# Side-chain replacements in a minibinder against CspA

A lone tryptophan sits beside a row of phenylalanines on the β-sheet of CspA, a bacterial cold shock-like protein. This aromatic face and its bordering loops form the site for a 90-residue helical minibinder.

Target sequence: MATGTVKWFNETKGFGFITPDGGGADLFAHFSEIQGSGFKTLKDGQKVSFEVKQGPKGLQASGIKPE

Starting binder: SEEEEEEEDERMLREIAKMPPESRARVLGGLIYVLEGVPGLSPEYLKELMKAAKKNASSFKEALKRIKKHLPEKDRELLELFERIVEKLQ

Here is the predicted structure of the unmutated complex.
Amino acid sequence: MATGTVKWFNETKGFGFITPDGGGADLFAHFSEIQGSGFKTLKDGQKVSFEVKQGPKGLQASGIKPE
Amino acid sequence: SEEEEEEEDERMLREIAKMPPESRARVLGGLIYVLEGVPGLSPEYLKELMKAAKKNASSFKEALKRIKKHLPEKDRELLELFERIVEKLQ
Repeated sequence: MATGTVKWFNETKGFGFITPDGGGADLFAHFSEIQGSGFKTLKDGQKVSFEVKQGPKGLQASGIKPE
Repeated sequence: SEEEEEEEDERMLREIAKMPPESRARVLGGLIYVLEGVPGLSPEYLKELMKAAKKNASSFKEALKRIKKHLPEKDRELLELFERIVEKLQ
């Protein structure tokens, strides 16, 4: 379980990046990885928790939840 | 609305321009993830687009010219936004 802050998220296009609290490069975040019901989106500056997963094209955030 | 969408895209582009180099390297991987969801974009064309993006924005624009004319308007708009993203990564 990692934590971080949404750097930016384009709600219409459904993707963005999260800056991990522990350091390292920003992580790709896709709307399909946001947990919960309803319209899945994130806001710039939002605090989140997530898992880091190895995607086909590099590391990305998974199981994204608001804090 | 179209105006809100454009403002959101512009904000995204400004944020990408501010990303550190190691974070910008992950932007291309994210774009591949999104483009794999475009039905009319063959795996061969996707590989061509991403290889061109890794070289420079001019190469991406050239490859995109060949590909986008056969896609629906919304997919063309998405790829044109991605051209702008690649420009910011230069």

All structures and changes in binding described here are computed, and none has been confirmed by measurement. Each variant is built on and compared with the reference, the best design so far, which is initially the starting binder.

## Glu5Thr, Met12Tyr and Ser23Leu

In the binder's first helix, Glu5 touches the target's Thr12 and pairs with its Lys13, while Met12 lies against the target's Trp8, Asn10 and Phe15. Ser23, in helix 2, hydrogen-bonds to the target's Asp26. Predicted binding deteriorates sharply after these replacements, and the complex cannot be placed reliably. Lost polar partners or a crowded tyrosine could each be responsible.

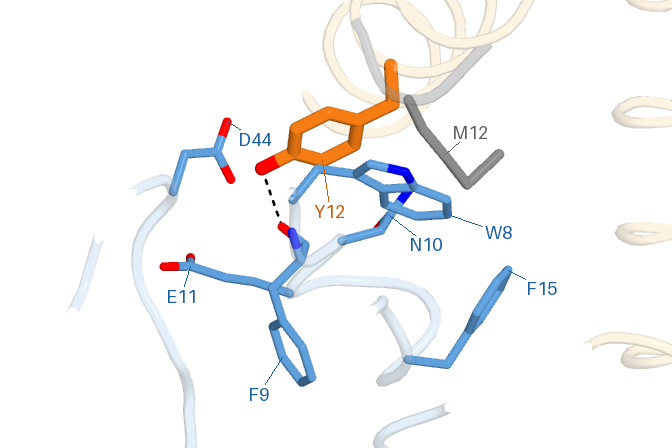
Met12Tyr near the target's Trp8, Asn10 and Phe15, with the old side chain gray, the new one orange and target residues blue. Dashes in these pictures mark polar contacts in a single prediction; the text counts only contacts that most of the models share.

## Glu15Asp and Tyr33Asp

Glu15 in helix 1 rests on the target's Trp8, and Tyr33 in helix 2 on its Phe28 and His30. Should both become aspartate, the target is expected to be held far more weakly. No dependable arrangement emerges, perhaps because short, charged side chains cover aromatic rings poorly.

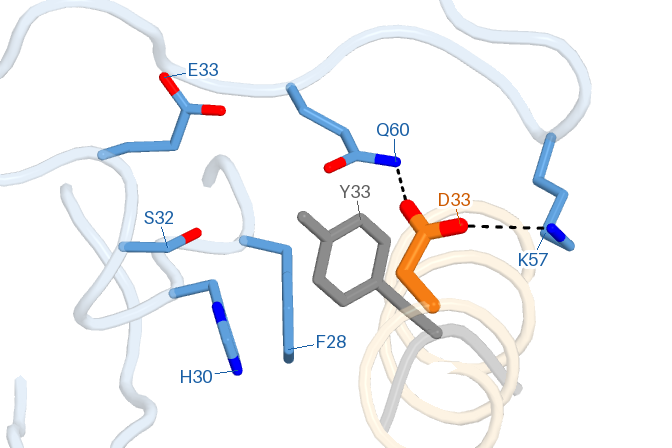
Tyr33Asp beside the target's Phe28 and His30.

## Asp9Tyr and Arg11Lys

In helix 1, Asp9 hydrogen-bonds to the target's Asn10 and forms a salt bridge with its Lys13; Arg11 pairs with the target's Asp44. With these replacements, the binder is expected to bind much less tightly, and its position is uncertain. Lysine keeps its charge whereas tyrosine gives one up, though neither is tested alone.

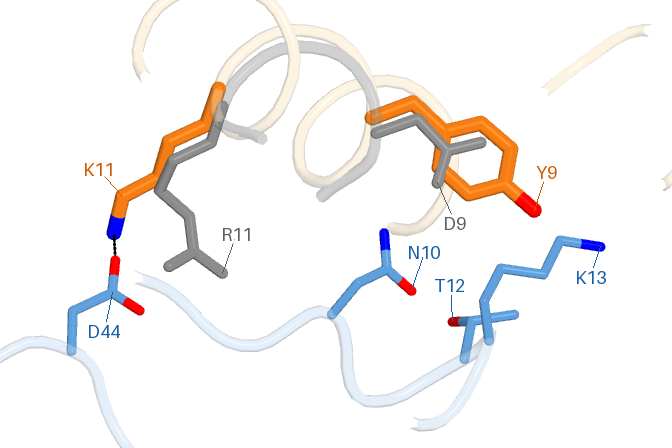
Asp9Tyr and Arg11Lys with the target's Asn10, Lys13 and Asp44.

## Glu22Ser, Leu41Ala and Pro43Glu

Glu22 in helix 2 leans on the target's Ala25. Leu41, in a loop, and Pro43, in helix 3, make no lasting contact. The modelled grip on the target tightens, and this variant becomes the reference. Ser22 only grazes the target's Ala25 and the other two remain off the interface, so the contacts do not explain the gain.

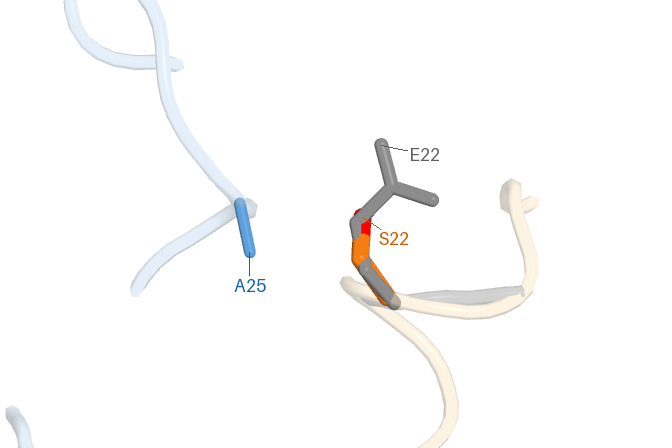
Glu22Ser next to the target's Ala25.

## Ser22Met and Ile32Leu

Ser22 brushes the target's Ala25, and Ile32, further along helix 2, lies against its Lys57. For this binder, the pair is predicted to hinder binding severely. Both new residues keep those contacts, but the binder's Glu8 loses its bond to the target's Thr12 backbone, and Met19 leaves the target's Trp8. The whole binder may have shifted slightly.

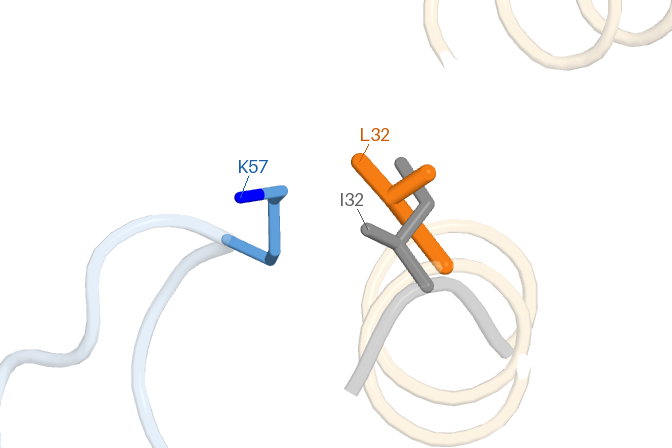
Ile32Leu against the target's Lys57.

## Ser22Gly, Val34Thr and Leu81Met

Besides the marginal Ser22, this variant alters Val34 in helix 2, which covers the target's Phe15 and Phe28, and Leu81 in helix 5, which meets its Lys13. Computed binding deteriorates greatly, with no trustworthy model of the complex. Glycine may weaken the helix, and threonine would bring a hydroxyl onto a nonpolar patch.

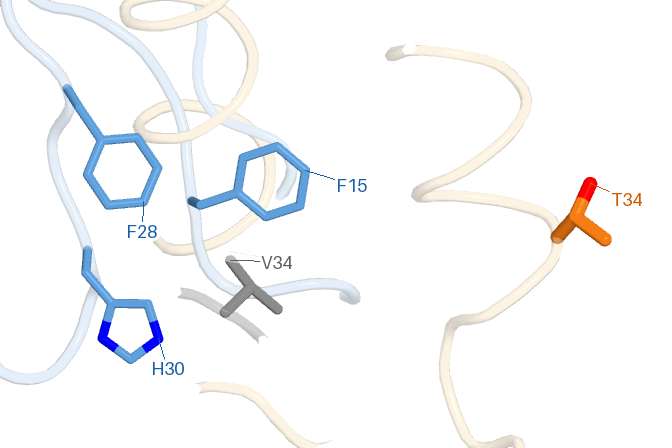
Val34Thr, overlaid on the earlier design's pose, near the target's Phe15 and Phe28.

## Ser22Tyr

Here Ser22, just within reach of the target's Ala25, changes alone. Should tyrosine be adopted, the prediction is a much weaker hold. The ring does settle on that alanine, but the binder's Met19 loses the target's Lys7 and Trp8, and Ser23 loses a hydrogen bond to the target's Asp26. Bulk here probably props the neighboring residues away from their partners.

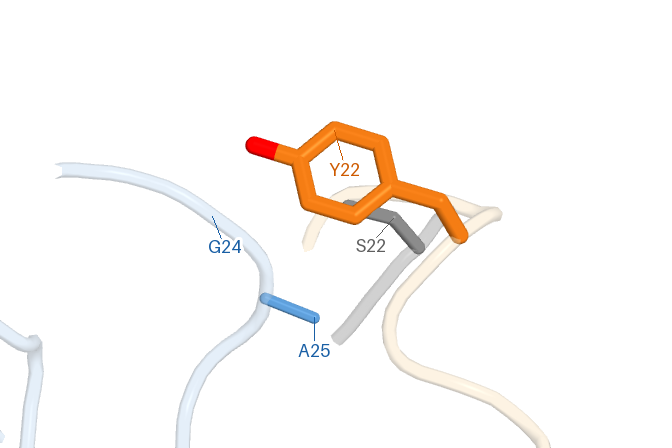
Ser22Tyr beside the target's Gly24 and Ala25.

## Met19Trp, Pro20Ala and Val34Gln

In the loop after helix 1, Met19 spans the target's Lys7, Trp8 and Phe17, and Pro20 skims its Asp26. Val34 sits on the target's Phe15 and Phe28. With all three replaced, the binder is expected to bind far less tightly, and its placement is unresolved. An oversized indole, a looser loop or an amide against the phenylalanines might each contribute.

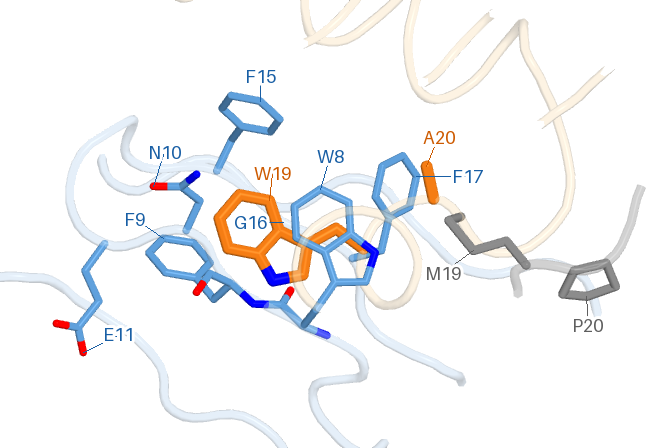
Met19Trp and Pro20Ala, overlaid on the earlier design's pose, with the target's Trp8, Phe15 and Phe17.

## Glu8Met, Val27Thr and Ile32Met

Glu8 in helix 1 hydrogen-bonds to the target's Glu11 and Thr12 backbone and the Thr12 side chain, despite the nearby charge of Glu11. In helix 2, Val27 touches the target's Phe17 and Ile32 its Lys57. The predicted grip loosens drastically, leaving no convincing complex. Methionine cannot reproduce the glutamate's bonds, which is one plausible cause.

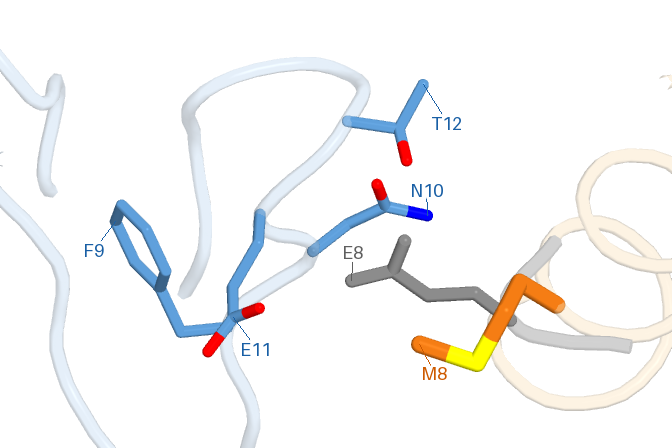
Glu8Met at the target's Asn10, Glu11 and Thr12.

## Ile16Val

Ile16, in helix 1, presses on the target's Trp8. Trimming it to valine is computed to be roughly binding-neutral, so the reference stands. Valine still reaches the ring and apparently suffices. Elsewhere, the binder's Met19 gains the target's Asp26 while Met12 loses the target's Phe15.

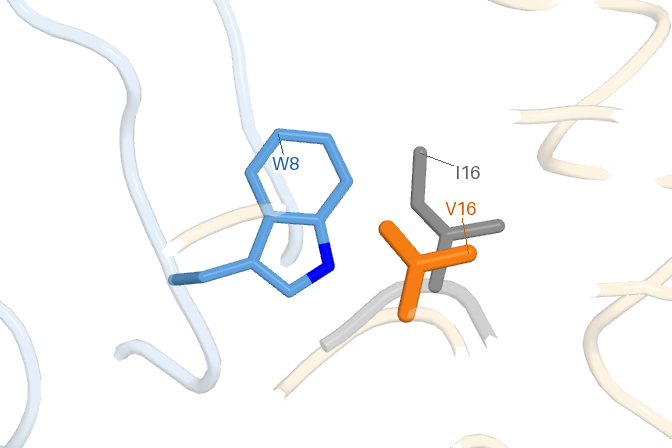
Ile16Val against the target's Trp8.

## Leu78Thr

Leu78 in helix 5 lies along the target's Lys13. Modelled binding deteriorates steeply after this replacement. Threonine makes no stable contact, suggesting that leucine's reach to the lysine's hydrocarbon stem matters.

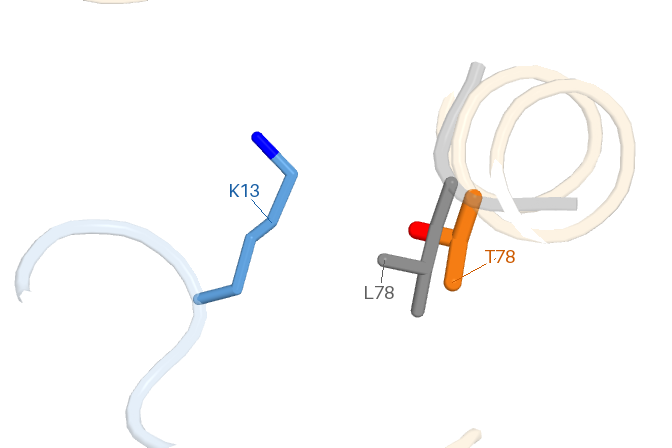
Leu78Thr near the target's Lys13.

## Tyr33Phe

In the reference, Tyr33 contacts the target's Phe28, His30 and Gln60 and hydrogen-bonds to its Ser32. Should the hydroxyl go, the target is expected to be held about as tightly, and the reference is unchanged. Phenylalanine keeps the packing without the hydrogen bond, which therefore seems to add little.

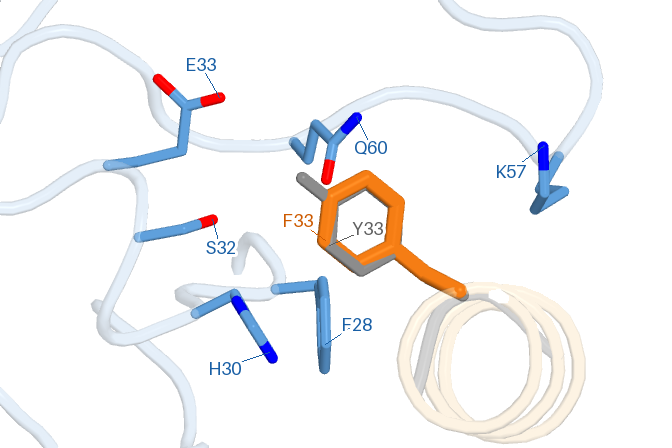
Tyr33Phe among the target's Phe28, His30, Ser32 and Gln60.

## Gly29Ala, Tyr33Trp and Glu36Asn

Along helix 2, Gly29 scarcely meets the target's Lys57, Tyr33 lies on the Phe28 patch, and Glu36 forms a salt bridge with that same lysine. With these replacements, the binder is expected to bind much less tightly. Ala29 now touches the lysine and Trp33 keeps the tyrosine's packing partners, but Asn36 loses contact. The binder's Met19 also leaves the target's Trp8, and Ser23 loses its bonds to the target's Asp26. Added bulk and the missing charge may both count.

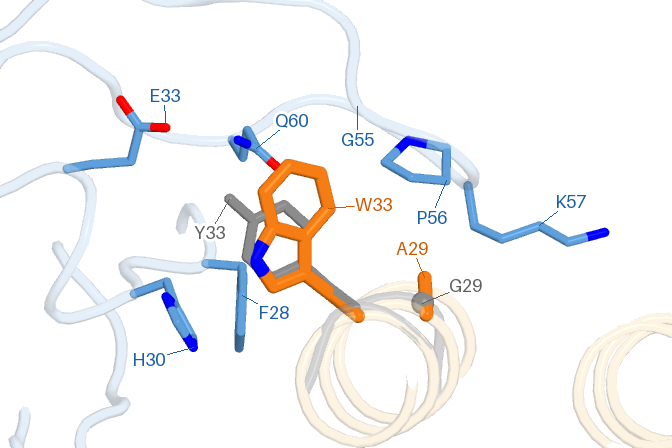
Tyr33Trp and Gly29Ala with the target's Phe28, His30, Lys57 and Gln60.

## Arg26Leu and Ile32Glu

Arg26 in helix 2 hydrogen-bonds to the target's Ala25 and Asp26 backbone and touches its Leu59; Ile32 rests on its Lys57. The computed grip loosens greatly. Glu32 gains a salt bridge to the lysine and Leu26 reaches the target's Phe17, but the arginine's bonds vanish. The binder's Met19 loses that phenylalanine, and Ser23 its bonds to the target's Asp26. The new contacts seem poor compensation for this polar network.

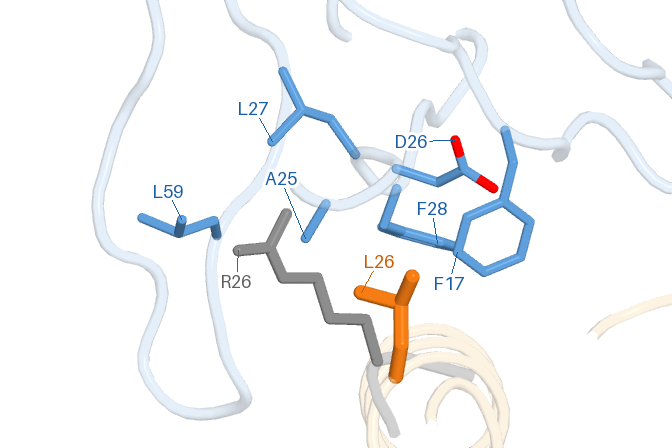
Arg26Leu near the target's Phe17, Ala25, Asp26 and Leu59.

## Tyr33Ile

This replacement removes the ring that meets the target's Phe28, His30, Ser32 and Gln60. For this binder, it is predicted to help binding, and it is carried forward. Isoleucine keeps the target's Phe28 and His30, gives up the other two and adds its Lys57. Since phenylalanine makes little difference, the gain probably comes from a compact, branched shape rather than from losing the hydroxyl.

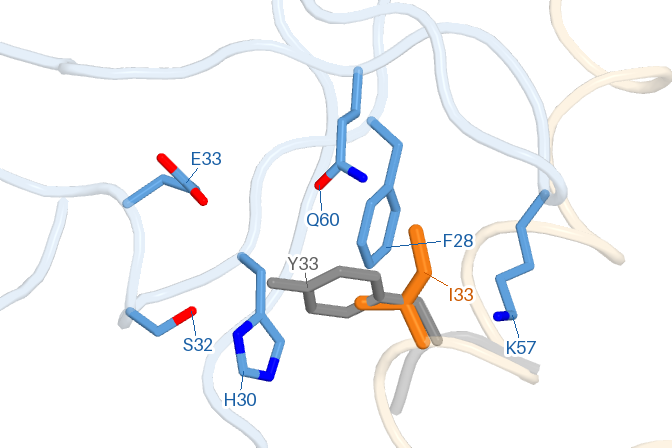
Tyr33Ile among the target's Phe28, His30 and Lys57.

## Ile16Val and Arg26Asn

Ile16 contacts the target's Trp8, while Arg26 bonds to its Ala25 and Asp26 backbone. Predicted binding improves after these replacements, giving a new reference. Val16 stays on the tryptophan, and Asn26 hydrogen-bonds to the backbone of the target's Asp26 and Leu59. The binder's Ile85 gains the target's Phe15, Ile33 trades the target's His30 for Gln60, and the two methionines shift as they do with Ile16Val alone. Valine is neutral in the earlier background, so asparagine is the likelier contributor, though it is never isolated.

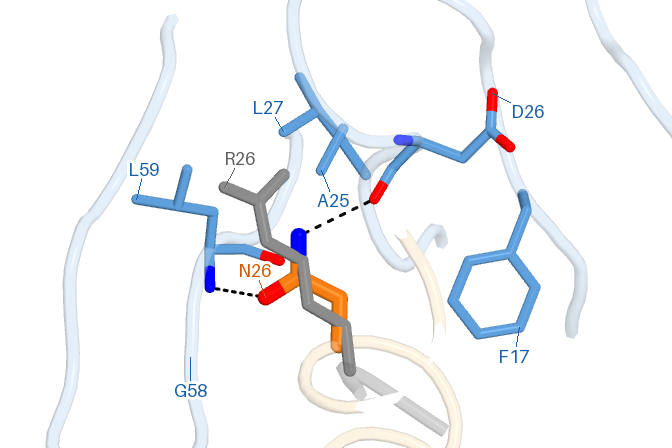
Arg26Asn with the target's Ala25, Asp26 and Leu59.

## Val27Ala, Leu31Asn and Ile33Val

In helix 2, Val27 touches the target's Phe17, Leu31 its Phe15, and Ile33 its Phe28, Lys57 and Gln60. Should these replacements be adopted, the expected hold is far weaker, and no reliable binding mode is found. Each removes nonpolar surface, probably leaving the phenylalanines poorly covered.

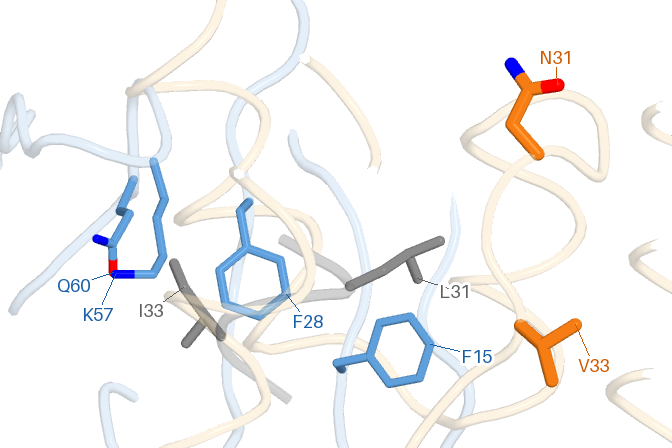
Ile33Val and Leu31Asn, overlaid on the earlier design's pose, near the target's Phe15 and Phe28.

## What the predictions favor against CspA

The best design carries Ile16Val, Glu22Ser, Arg26Asn, Tyr33Ile, Leu41Ala and Pro43Glu. It is predicted to bind far better than the starting binder, with a confidently modelled interface.

Final binder: SEEEEEEEDERMLREVAKMPPSSRANVLGGLIIVLEGVPGASEEYLKELMKAAKKNASSFKEALKRIKKHLPEKDRELLELFERIVEKLQ

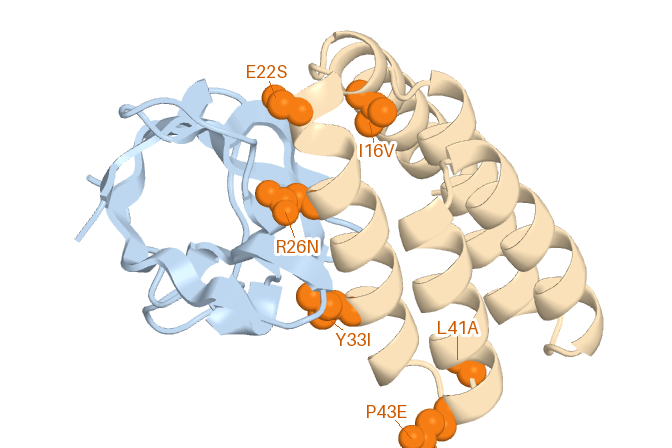
The final complex, with the target pale blue, the binder pale orange and side chains that differ from the start as orange spheres.

The predictions favor mostly aliphatic cover for the aromatic face. The binder's Met12, Val16 and Met19 meet the target's Trp8; Met19 and Val27 its Phe17; Leu31, Val34, Phe82 and Ile85 its Phe15; and Ile33 and Val34 its Phe28. At binder position 33, isoleucine is preferred to tyrosine or phenylalanine.

Around the rim, the models favor retaining polar partners: the binder's Glu8 and Asp9 for the target's Asn10 to Lys13 stretch, Ser23 and Asn26 for its Asp26 and Leu59, and Glu36 for its Lys57. Leu78 supplies nonpolar reach to the target's Lys13.

The clearest things to avoid are a bulky ring at binder position 22 and a short polar residue at 78. Polar replacements over the phenylalanines and loss of the rim's hydrogen bonds also look unfavorable, although that evidence comes from combined replacements.